# A nanobody against the quinol monooxygenase YgiN

The surface this nanobody covers on YgiN, a bacterial quinol monooxygenase, takes in neighbouring helices, a hydrophobic patch on the strands beside them, and an adjoining loop. Arginines on a helix and on the loop add positive charge. All structures and rankings here come from computation, and no affinity has been measured.

Target sequence: MAQRLTVEFFVKAGMEADFEALALPAAARVRADDPGCLQYHFFHALGDSTKYVLVEAWDTAENLAAHGASPAIAGMRELGPLLAERSILHRYED

Starting nanobody: QVQLVESGGGSVQAGGSLRLSCAASGQTSLIHAVGWFRQAPGKEREGVAALDWDDGSTYYADSVKGRFTVSLDNAKNTVYLQMNSLKPEDTALYYCAAEWWPLRNLLRPEEYSYWGQGTQVTVSA

This is the structural model for those sequences.
Amino acid sequence: MAQRLTVEFFVKAGMEADFEALALPAAARVRADDPGCLQYHFFHALGDSTKYVLVEAWDTAENLAAHGASPAIAGMRELGPLLAERSILHRYED
Amino acid sequence: QVQLVESGGGSVQAGGSLRLSCAASGQTSLIHAVGWFRQAPGKEREGVAALDWDDGSTYYADSVKGRFTVSLDNAKNTVYLQMNSLKPEDTALYYCAAEWWPLRNLLRPEEYSYWGQGTQVTVSA
Repeated sequence: MAQRLTVEFFVKAGMEADFEALALPAAARVRADDPGCLQYHFFHALGDSTKYVLVEAWDTAENLAAHGASPAIAGMRELGPLLAERSILHRYED
Repeated sequence: QVQLVESGGGSVQAGGSLRLSCAASGQTSLIHAVGWFRQAPGKEREGVAALDWDDGSTYYADSVKGRFTVSLDNAKNTVYLQMNSLKPEDTALYYCAAEWWPLRNLLRPEEYSYWGQGTQVTVSA
């Protein structure tokens, strides 16, 4: 069953370019390397330069779980110092 | 950066209780989750209990359900593991770990970036 989720990111003001420089290659690595990845893209809020949303879709719960420990996710873990607030994960059912 | 310091380990007889503490410092406002993990000699590190800092949800390994309780004192940035009805099989080095990234599985050690040095728990028959 397909797994769909979003992760909201709140970036420190002035760190948006640094965030994108790390986040975009990391997302590309996930799409290329992690089995079952159907979508893994960042979107930027119009009118709020500090807010981004990662939209994810995975073909199975098992592949989503494997993504959480994959080598490709390591680049995402480098984003922490650039954040002003905790990220928010929302999980959705089809 | 987050620093984690465990305390409260020690030796007890089977059936006894211990309370472990994990004091977090640094950028604690970014913490999404804290987990307790344990490693016995010759075994892989395994998840014991975890707490989601956003909503307070708790998760437990089957082997400890009903005996162990994880809790958060937000004012002190400290997570506790209350361990009751201890068994010799609970003997291990216990670690706390924290992560800012929203986790898919809070009991999986590979999802955590920040680790304490561990505290020994020994349960004698």

Numbering runs sequentially along each chain rather than following an antibody scheme. Every swap is in the nanobody, whose binding loops are CDR1, CDR2 and CDR3. Each variant is compared with its parent, the best design up to that point.

## CDR1 and CDR3 across the site

What happens with S29D, I31V, W100L and R104Y together? In CDR1, Ser29 grazes the target's Arg86 and Ile31 hydrogen-bonds to it through the backbone. In CDR3, Trp100 lies against the target's Phe9, Arg77, Leu79, Gly80 and Leu83, while Arg104 forms a salt bridge with its Glu56.

Result: The variant ranks far better and becomes the parent. Asp29 and Val31 both make backbone hydrogen bonds to Arg86. Leu100 rests on the target's Gly80 and Pro81, and Tyr104 hydrogen-bonds to Glu56 while lying along the helix around Leu64. Shedding bulk at 100 may help the loop settle, but no swap can be credited alone.

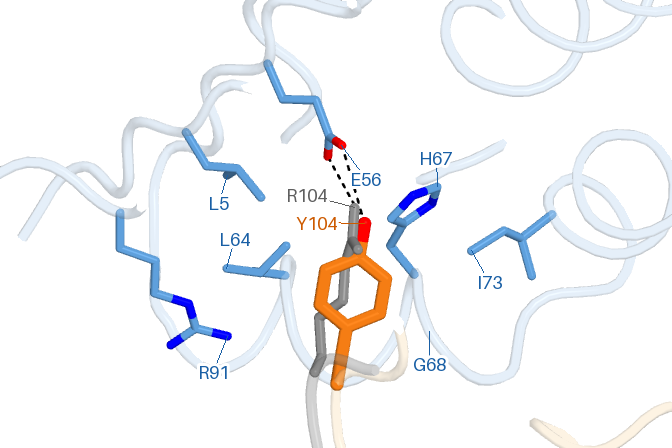
R104Y near the target's Glu56, Leu64 and His67, with the old side chain gray, the new one orange and target residues blue. These views use one predicted model apiece and draw its polar contacts as dashes; the text goes by what most predictions agree on, which may be fewer bonds.

What does H32E do on its own? His32 in CDR1 leans on the target's Arg86 and hydrogen-bonds to its Ser87.

Result: It ranks better and is carried forward. Glu32 keeps the bond to Ser87 but gives up the packing. A negative charge may suit the neighbourhood of Arg86, though no salt bridge appears to support that.

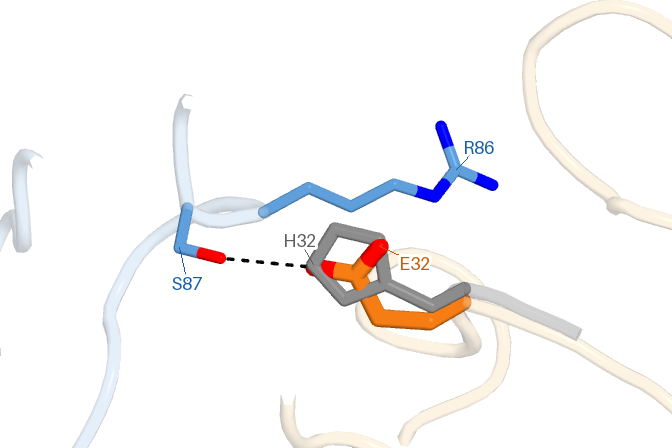
H32E beside the target's Arg86 and Ser87.

## CDR3 along the helices

How do the conservative swaps E99Q, Y104F and E111D fare? Glu99 touches the target's Arg77, and Tyr104 its Leu64 and Gly68. Glu111 also meets Gly68, and its backbone hydrogen-bonds to Arg77.

Result: This variant ranks far worse, with no reliable placement on the target. Removing one acid near Arg77 and shortening another could be responsible, as could losing the tyrosine hydroxyl.

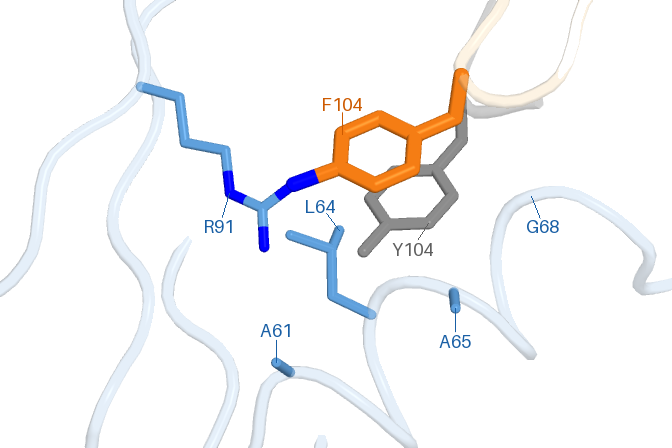
Y104F near the target's Leu64, Ala65 and Gly68.

What about L30V, Y104V and R108N? Leu30 contacts the target's Leu83 and Glu85, and Tyr104 its Leu64 and Gly68. Arg108 hydrogen-bonds to the target's Ala65 backbone and touches Ala69.

Result: The combination ranks better and is the new parent. Val30 sits on the target's Ala84 and Glu85, Val104 covers Leu64, Ala65 and Gly68, and Asn108 only brushes Ala69. The nanobody's Thr28 and Trp53 now reach Arg86, though its Asp54 loses a salt bridge there. Smaller side chains may let the surfaces fit more closely.

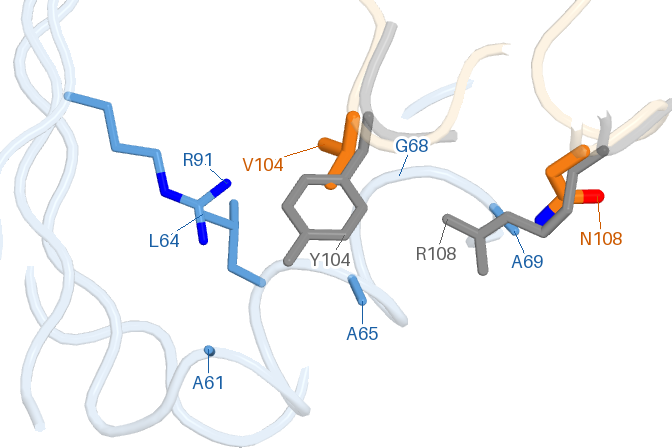
Y104V and R108N along the target's Leu64, Ala65, Gly68 and Ala69.

Can methionine stand in for glutamate in E111M? In this parent, Glu111 touches the target's Gly68 and holds its Arg77 through packing, a backbone hydrogen bond and a salt bridge.

Result: The single swap ranks far worse. Met111 keeps only Gly68, and the nanobody's Pro102 and Val104 lose contacts too. Methionine has similar length but no charge, so the pairing with Arg77 probably steadies much of CDR3.

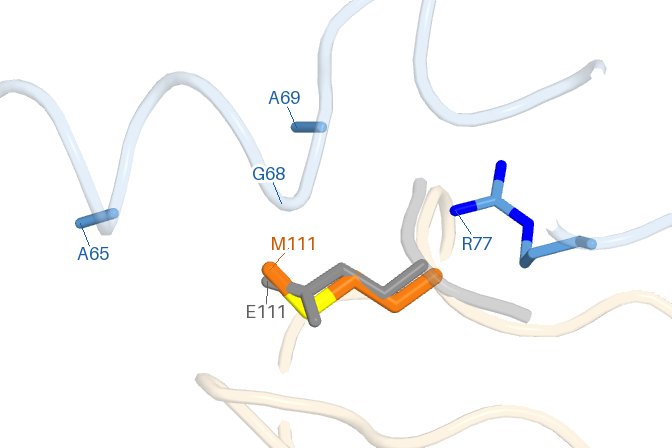
E111M near the target's Gly68 and Arg77.

## Around Arg86 and the hydrophobic patch

What follows from E32G, D54S and Y114F? Glu32 hydrogen-bonds to the target's Ser87, Asp54 in CDR2 rests against its Arg86, and Tyr114 in CDR3 skims its Pro81.

Result: The ranking is far worse. Gly32 and Phe114 make no lasting contact, and Ser54 hardly reaches Arg86. Stripping two acids from around that arginine is a plausible cause.

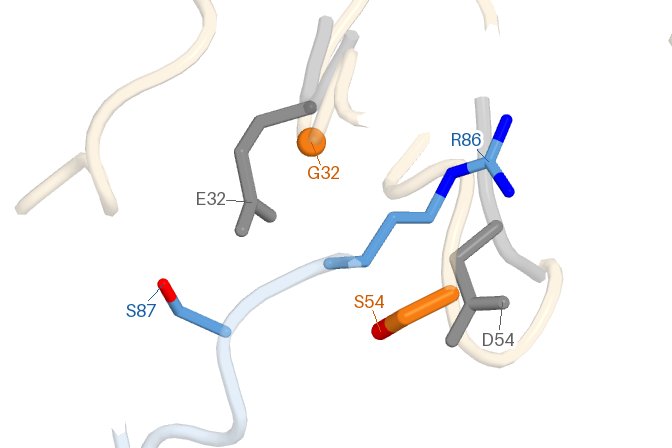
E32G and D54S beside the target's Arg86 and Ser87.

Where do W53L, D54N, W101L and E111G lead? Trp53 and Asp54 lie against the target's Arg86, and Glu111 pairs with its Arg77. Trp101 nestles among the target's Phe9, Phe19, Met76, Arg77, Leu79 and Leu83.

Result: They rank far worse. Asn54 still meets Arg86, but Leu53 and Gly111 scarcely touch the target, and Leu101 loses Phe19, Leu79 and Leu83. The missing salt bridge and the underfilled patch may both contribute.

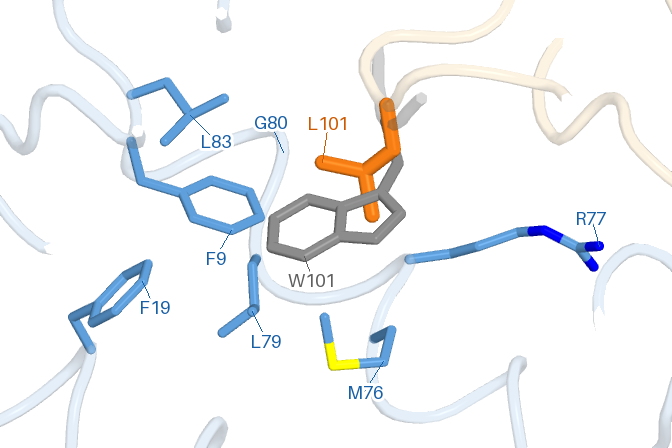
W101L among the target's Phe9, Phe19, Met76 and Leu83.

How does the interface respond to E32L, L100D and P102R? Glu32 bonds to the target's Ser87 and Leu100 covers its Gly80 and Pro81. Pro102 touches the target's Phe9 and makes a backbone hydrogen bond to Arg77.

Result: The variant ranks about the same, so the parent stays. Leu32 lies on Arg86, Asp100 keeps Gly80, and Arg102 forms a salt bridge with the target's Glu56. The nanobody's Asp54 also regains its bridge to Arg86. These charge pairs may offset the lost contacts.

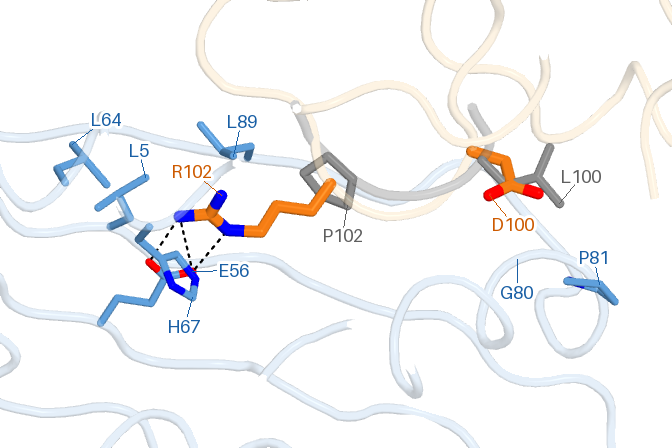
P102R and L100D, with the target's Glu56, Gly80 and Pro81.

## CDR1 and the stretch from Pro81 to Arg86

What is the effect of D29S, V30L and Y114W? Asp29 only grazes the target's Ala84 and Arg86, Val30 sits on its Ala84 and Glu85, and Tyr114 skims its Pro81.

Result: This set ranks worse. Ser29 gains a backbone bond to Arg86, Leu30 shifts toward Leu83, and Trp114 settles on Pro81. However, the nanobody's Thr28 and Asp54 let go of Arg86, which may outweigh the gains.

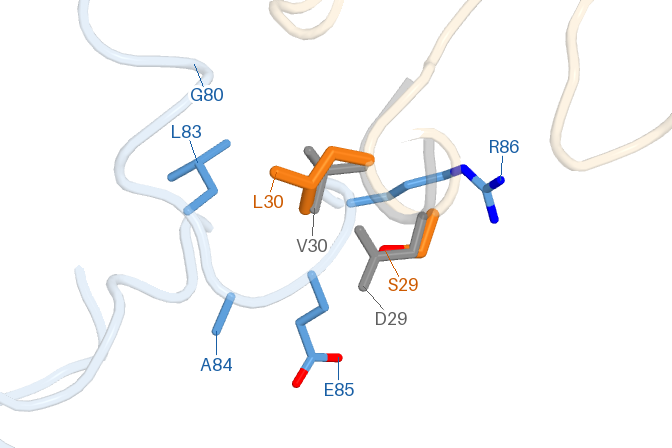
V30L and D29S near the target's Leu83, Ala84, Glu85 and Arg86.

What comes of Q27N, V30F, E99M and P102V? Gln27 hydrogen-bonds to the backbone of the target's Pro81, and Val30 meets its Ala84 and Glu85. Glu99 and Pro102 both engage the target's Arg77.

Result: The design ranks far worse and has no dependable bound pose. Shorter reach at 27, bulk at 30, lost charge at 99 and a looser backbone at 102 are all candidates.

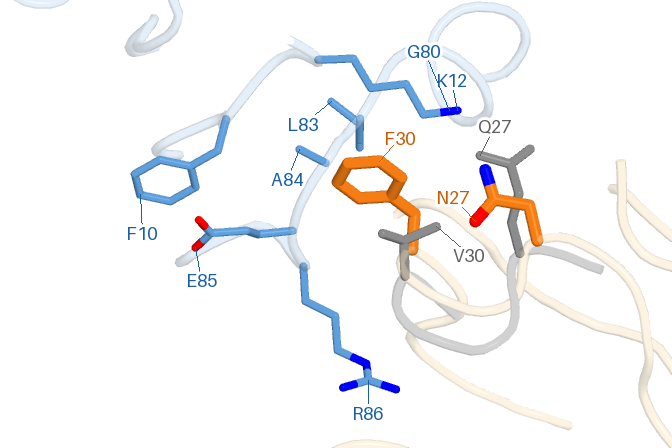
V30F and Q27N, overlaid on the parent's pose, near the target's Leu83, Ala84 and Glu85.

And T28L with E99G and Y114W? The backbone of Thr28 bonds to the target's Arg86, Glu99 lies against its Arg77, and Tyr114 is at the edge of its Pro81.

Result: The variant ranks far worse, and its position on the target is uncertain. Every variant so far that replaces Glu99 behaves this way, suggesting that it supports CDR3, though other swaps always accompany the change.

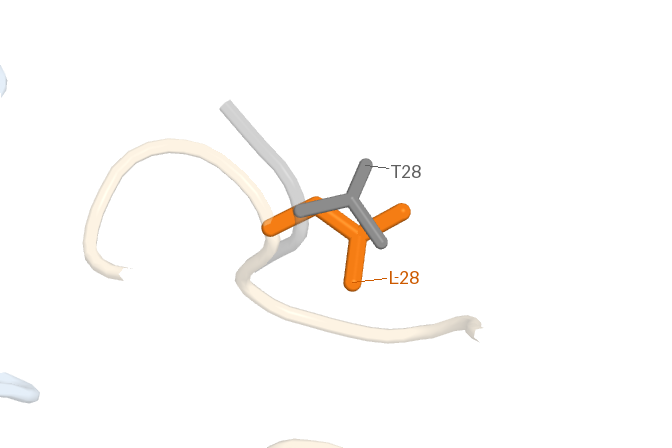
T28L overlaid on the parent's pose, with no target residue near enough to draw.

## The CDR3 tip against Gly80 and Phe9

How do the aromatic swaps L100Y, W101Y and V104W compare with the parent? Leu100 covers the target's Gly80 and Pro81, Trp101 fills the patch around its Phe9, and Val104 lies on its Leu64, Ala65 and Gly68.

Result: They rank far worse. Tyr100 keeps the same partners, Tyr101 loses Phe19, Leu79 and Leu83, and Trp104 trades Gly68 for the target's Arg91. Several CDR1 contacts also disappear, so the rings may displace the nanobody.

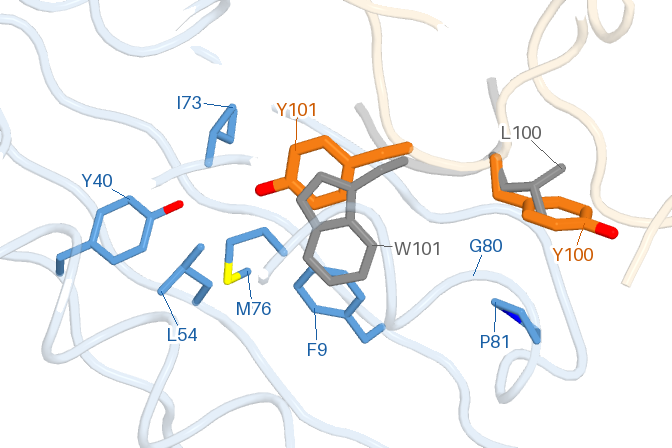
W101Y and L100Y near the target's Phe9, Met76, Gly80 and Pro81.

What does L100F do alone? Leu100 rests on the target's helix at Gly80 and Pro81.

Result: It ranks far worse. Phe100 touches the same residues, so the contacts do not explain the drop. A rigid ring may fit poorly so close to the helix backbone.

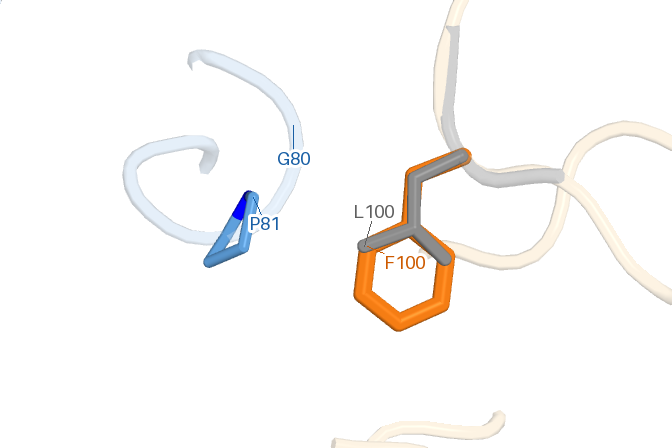
L100F against the target's Gly80 and Pro81.

And L100I, which changes the shape but not the size of the side chain on the target's Gly80 and Pro81?

Result: Isoleucine ranks worse. It keeps both partners, but the nanobody's Glu99, Pro102 and Glu111 each lose a contact with the target's Arg77. Branching next to the backbone may nudge CDR3 out of position.

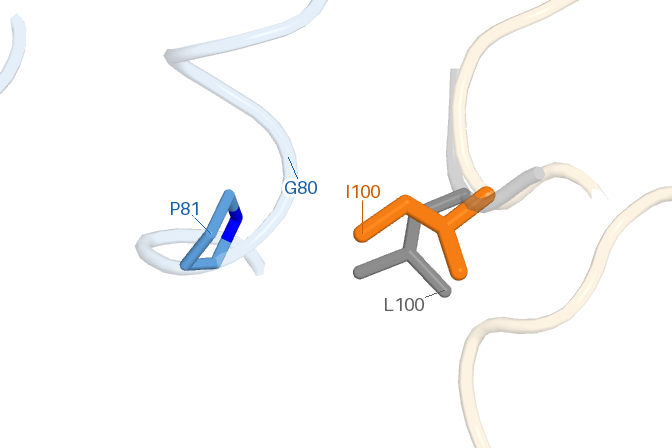
L100I against the target's Gly80 and Pro81.

## Position 29 and the CDR3 contacts

What happens under D29I, W101Y, V104E and E111S? Asp29 sits lightly by the target's Ala84 and Arg86. Trp101 occupies the target's hydrophobic patch, Val104 lies by its Leu64, and Glu111 pairs with its Arg77.

Result: The variant ranks far worse, without a trustworthy pose. Losing the acid at 111 could be enough, and a charge at 104 probably suits that nonpolar helix face badly.

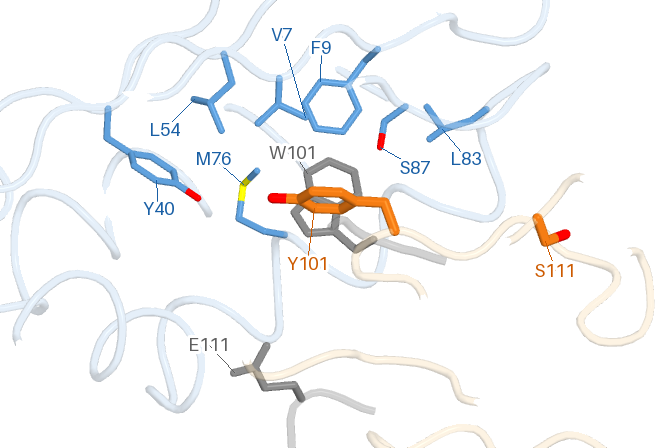
W101Y and E111S, with target residues including Phe9, Met76 and Leu83.

What if D29S, V30L and L100W restore three starting residues? Asp29 and Val30 lie along the target's loop near Ala84, and Leu100 sits on its Gly80 and Pro81.

Result: This ranks far worse and cannot be placed with confidence. The same CDR1 swaps cost less when paired with Y114W, which casts suspicion on Trp100 and agrees with the phenylalanine result.

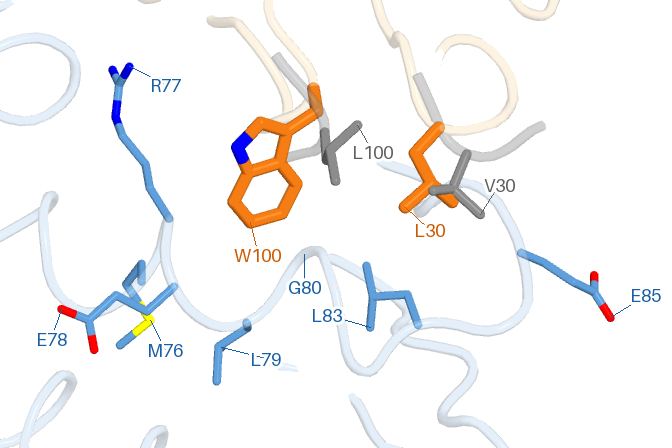
L100W and V30L near the target's Gly80, Leu83 and Glu85.

Does D29Y make a difference? Asp29 has only glancing contact with the target's Ala84 and Arg86.

Result: The ranking is essentially unchanged, and the parent is kept. Tyr29 rests on Ala84. This side chain seems peripheral, since neither losing the charge nor adding a ring matters much.

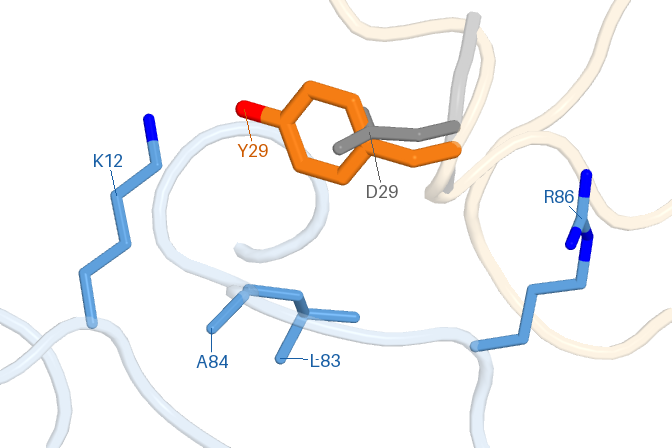
D29Y near the target's Ala84 and Arg86.

How do D29R, V30N, W101I and S113Y fare? Asp29 and Val30 border the target's Ala84, Trp101 fills the patch around its Phe9, and Ser113 brushes its Arg77.

Result: Together they rank far worse. Arg29 grazes Arg86, Asn30 keeps only Glu85, and Ile101 retains just Phe9 and Met76. Tyr113 gains the target's Arg77, Glu78 and Pro81, but that apparently cannot make up for a partly emptied patch and lost CDR1 bonds.

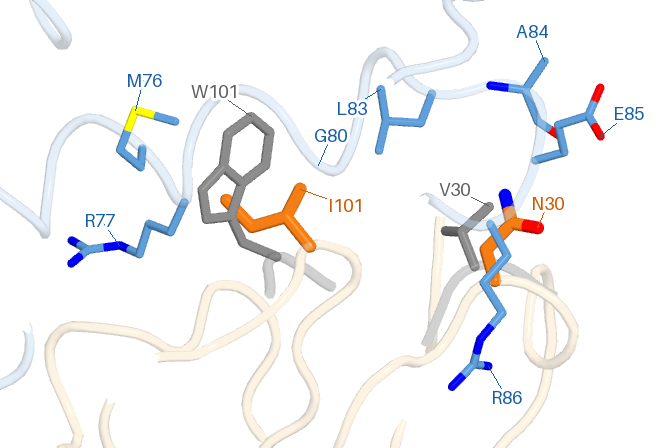
W101I and V30N near the target's Met76, Leu83, Ala84 and Glu85.

What do D29L, E111N and S113G bring? Asp29 and Ser113 make only light contact, while Glu111 forms the salt bridge with the target's Arg77.

Result: The variant ranks far worse, with no convincing pose. Losing the charge at 111 is the likeliest cause, given the effect of E111M alone.

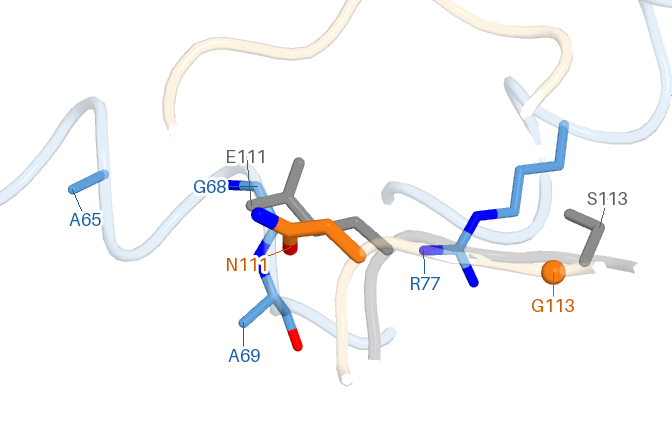
E111N and S113G near the target's Gly68, Ala69 and Arg77.

## The whole interface

The best design carries S29D, L30V, I31V, H32E, W100L, R104V and R108N. It ranks far better than the start, and its interface is predicted with confidence.

Final nanobody: QVQLVESGGGSVQAGGSLRLSCAASGQTDVVEAVGWFRQAPGKEREGVAALDWDDGSTYYADSVKGRFTVSLDNAKNTVYLQMNSLKPEDTALYYCAAELWPLVNLLNPEEYSYWGQGTQVTVSA

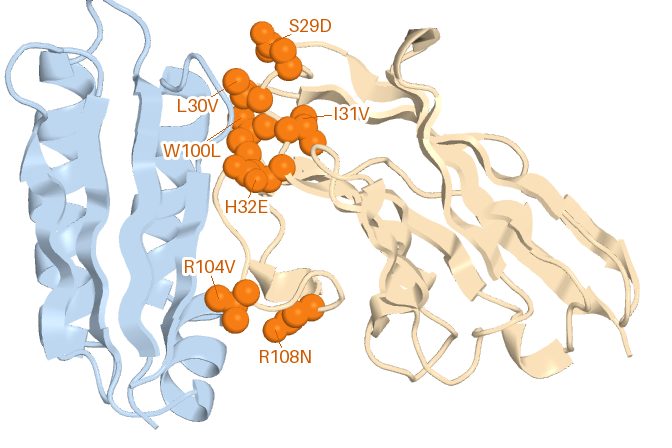
The final complex, with the target pale blue, the nanobody pale orange and side chains that differ from the start as orange spheres.

The predictions favor a CDR3 that pairs Glu111 with the target's Arg77 and places leucine at 100 on Gly80 and Pro81. Single swaps support both choices. They also favor keeping Trp101 in the hydrophobic patch, Glu99 beside Arg77 and a compact nonpolar residue at 104, although that evidence comes from combined swaps.

Along the target's loop, the favored CDR1 has valine at 30, backbone hydrogen bonds to Arg86, and glutamate rather than histidine at 32, with Trp53 and Asp54 of CDR2 alongside. Position 29 appears tolerant. The changes to avoid, by these predictions, are an aromatic ring or isoleucine at 100, a smaller side chain at 101, and removal of the acids around Arg77.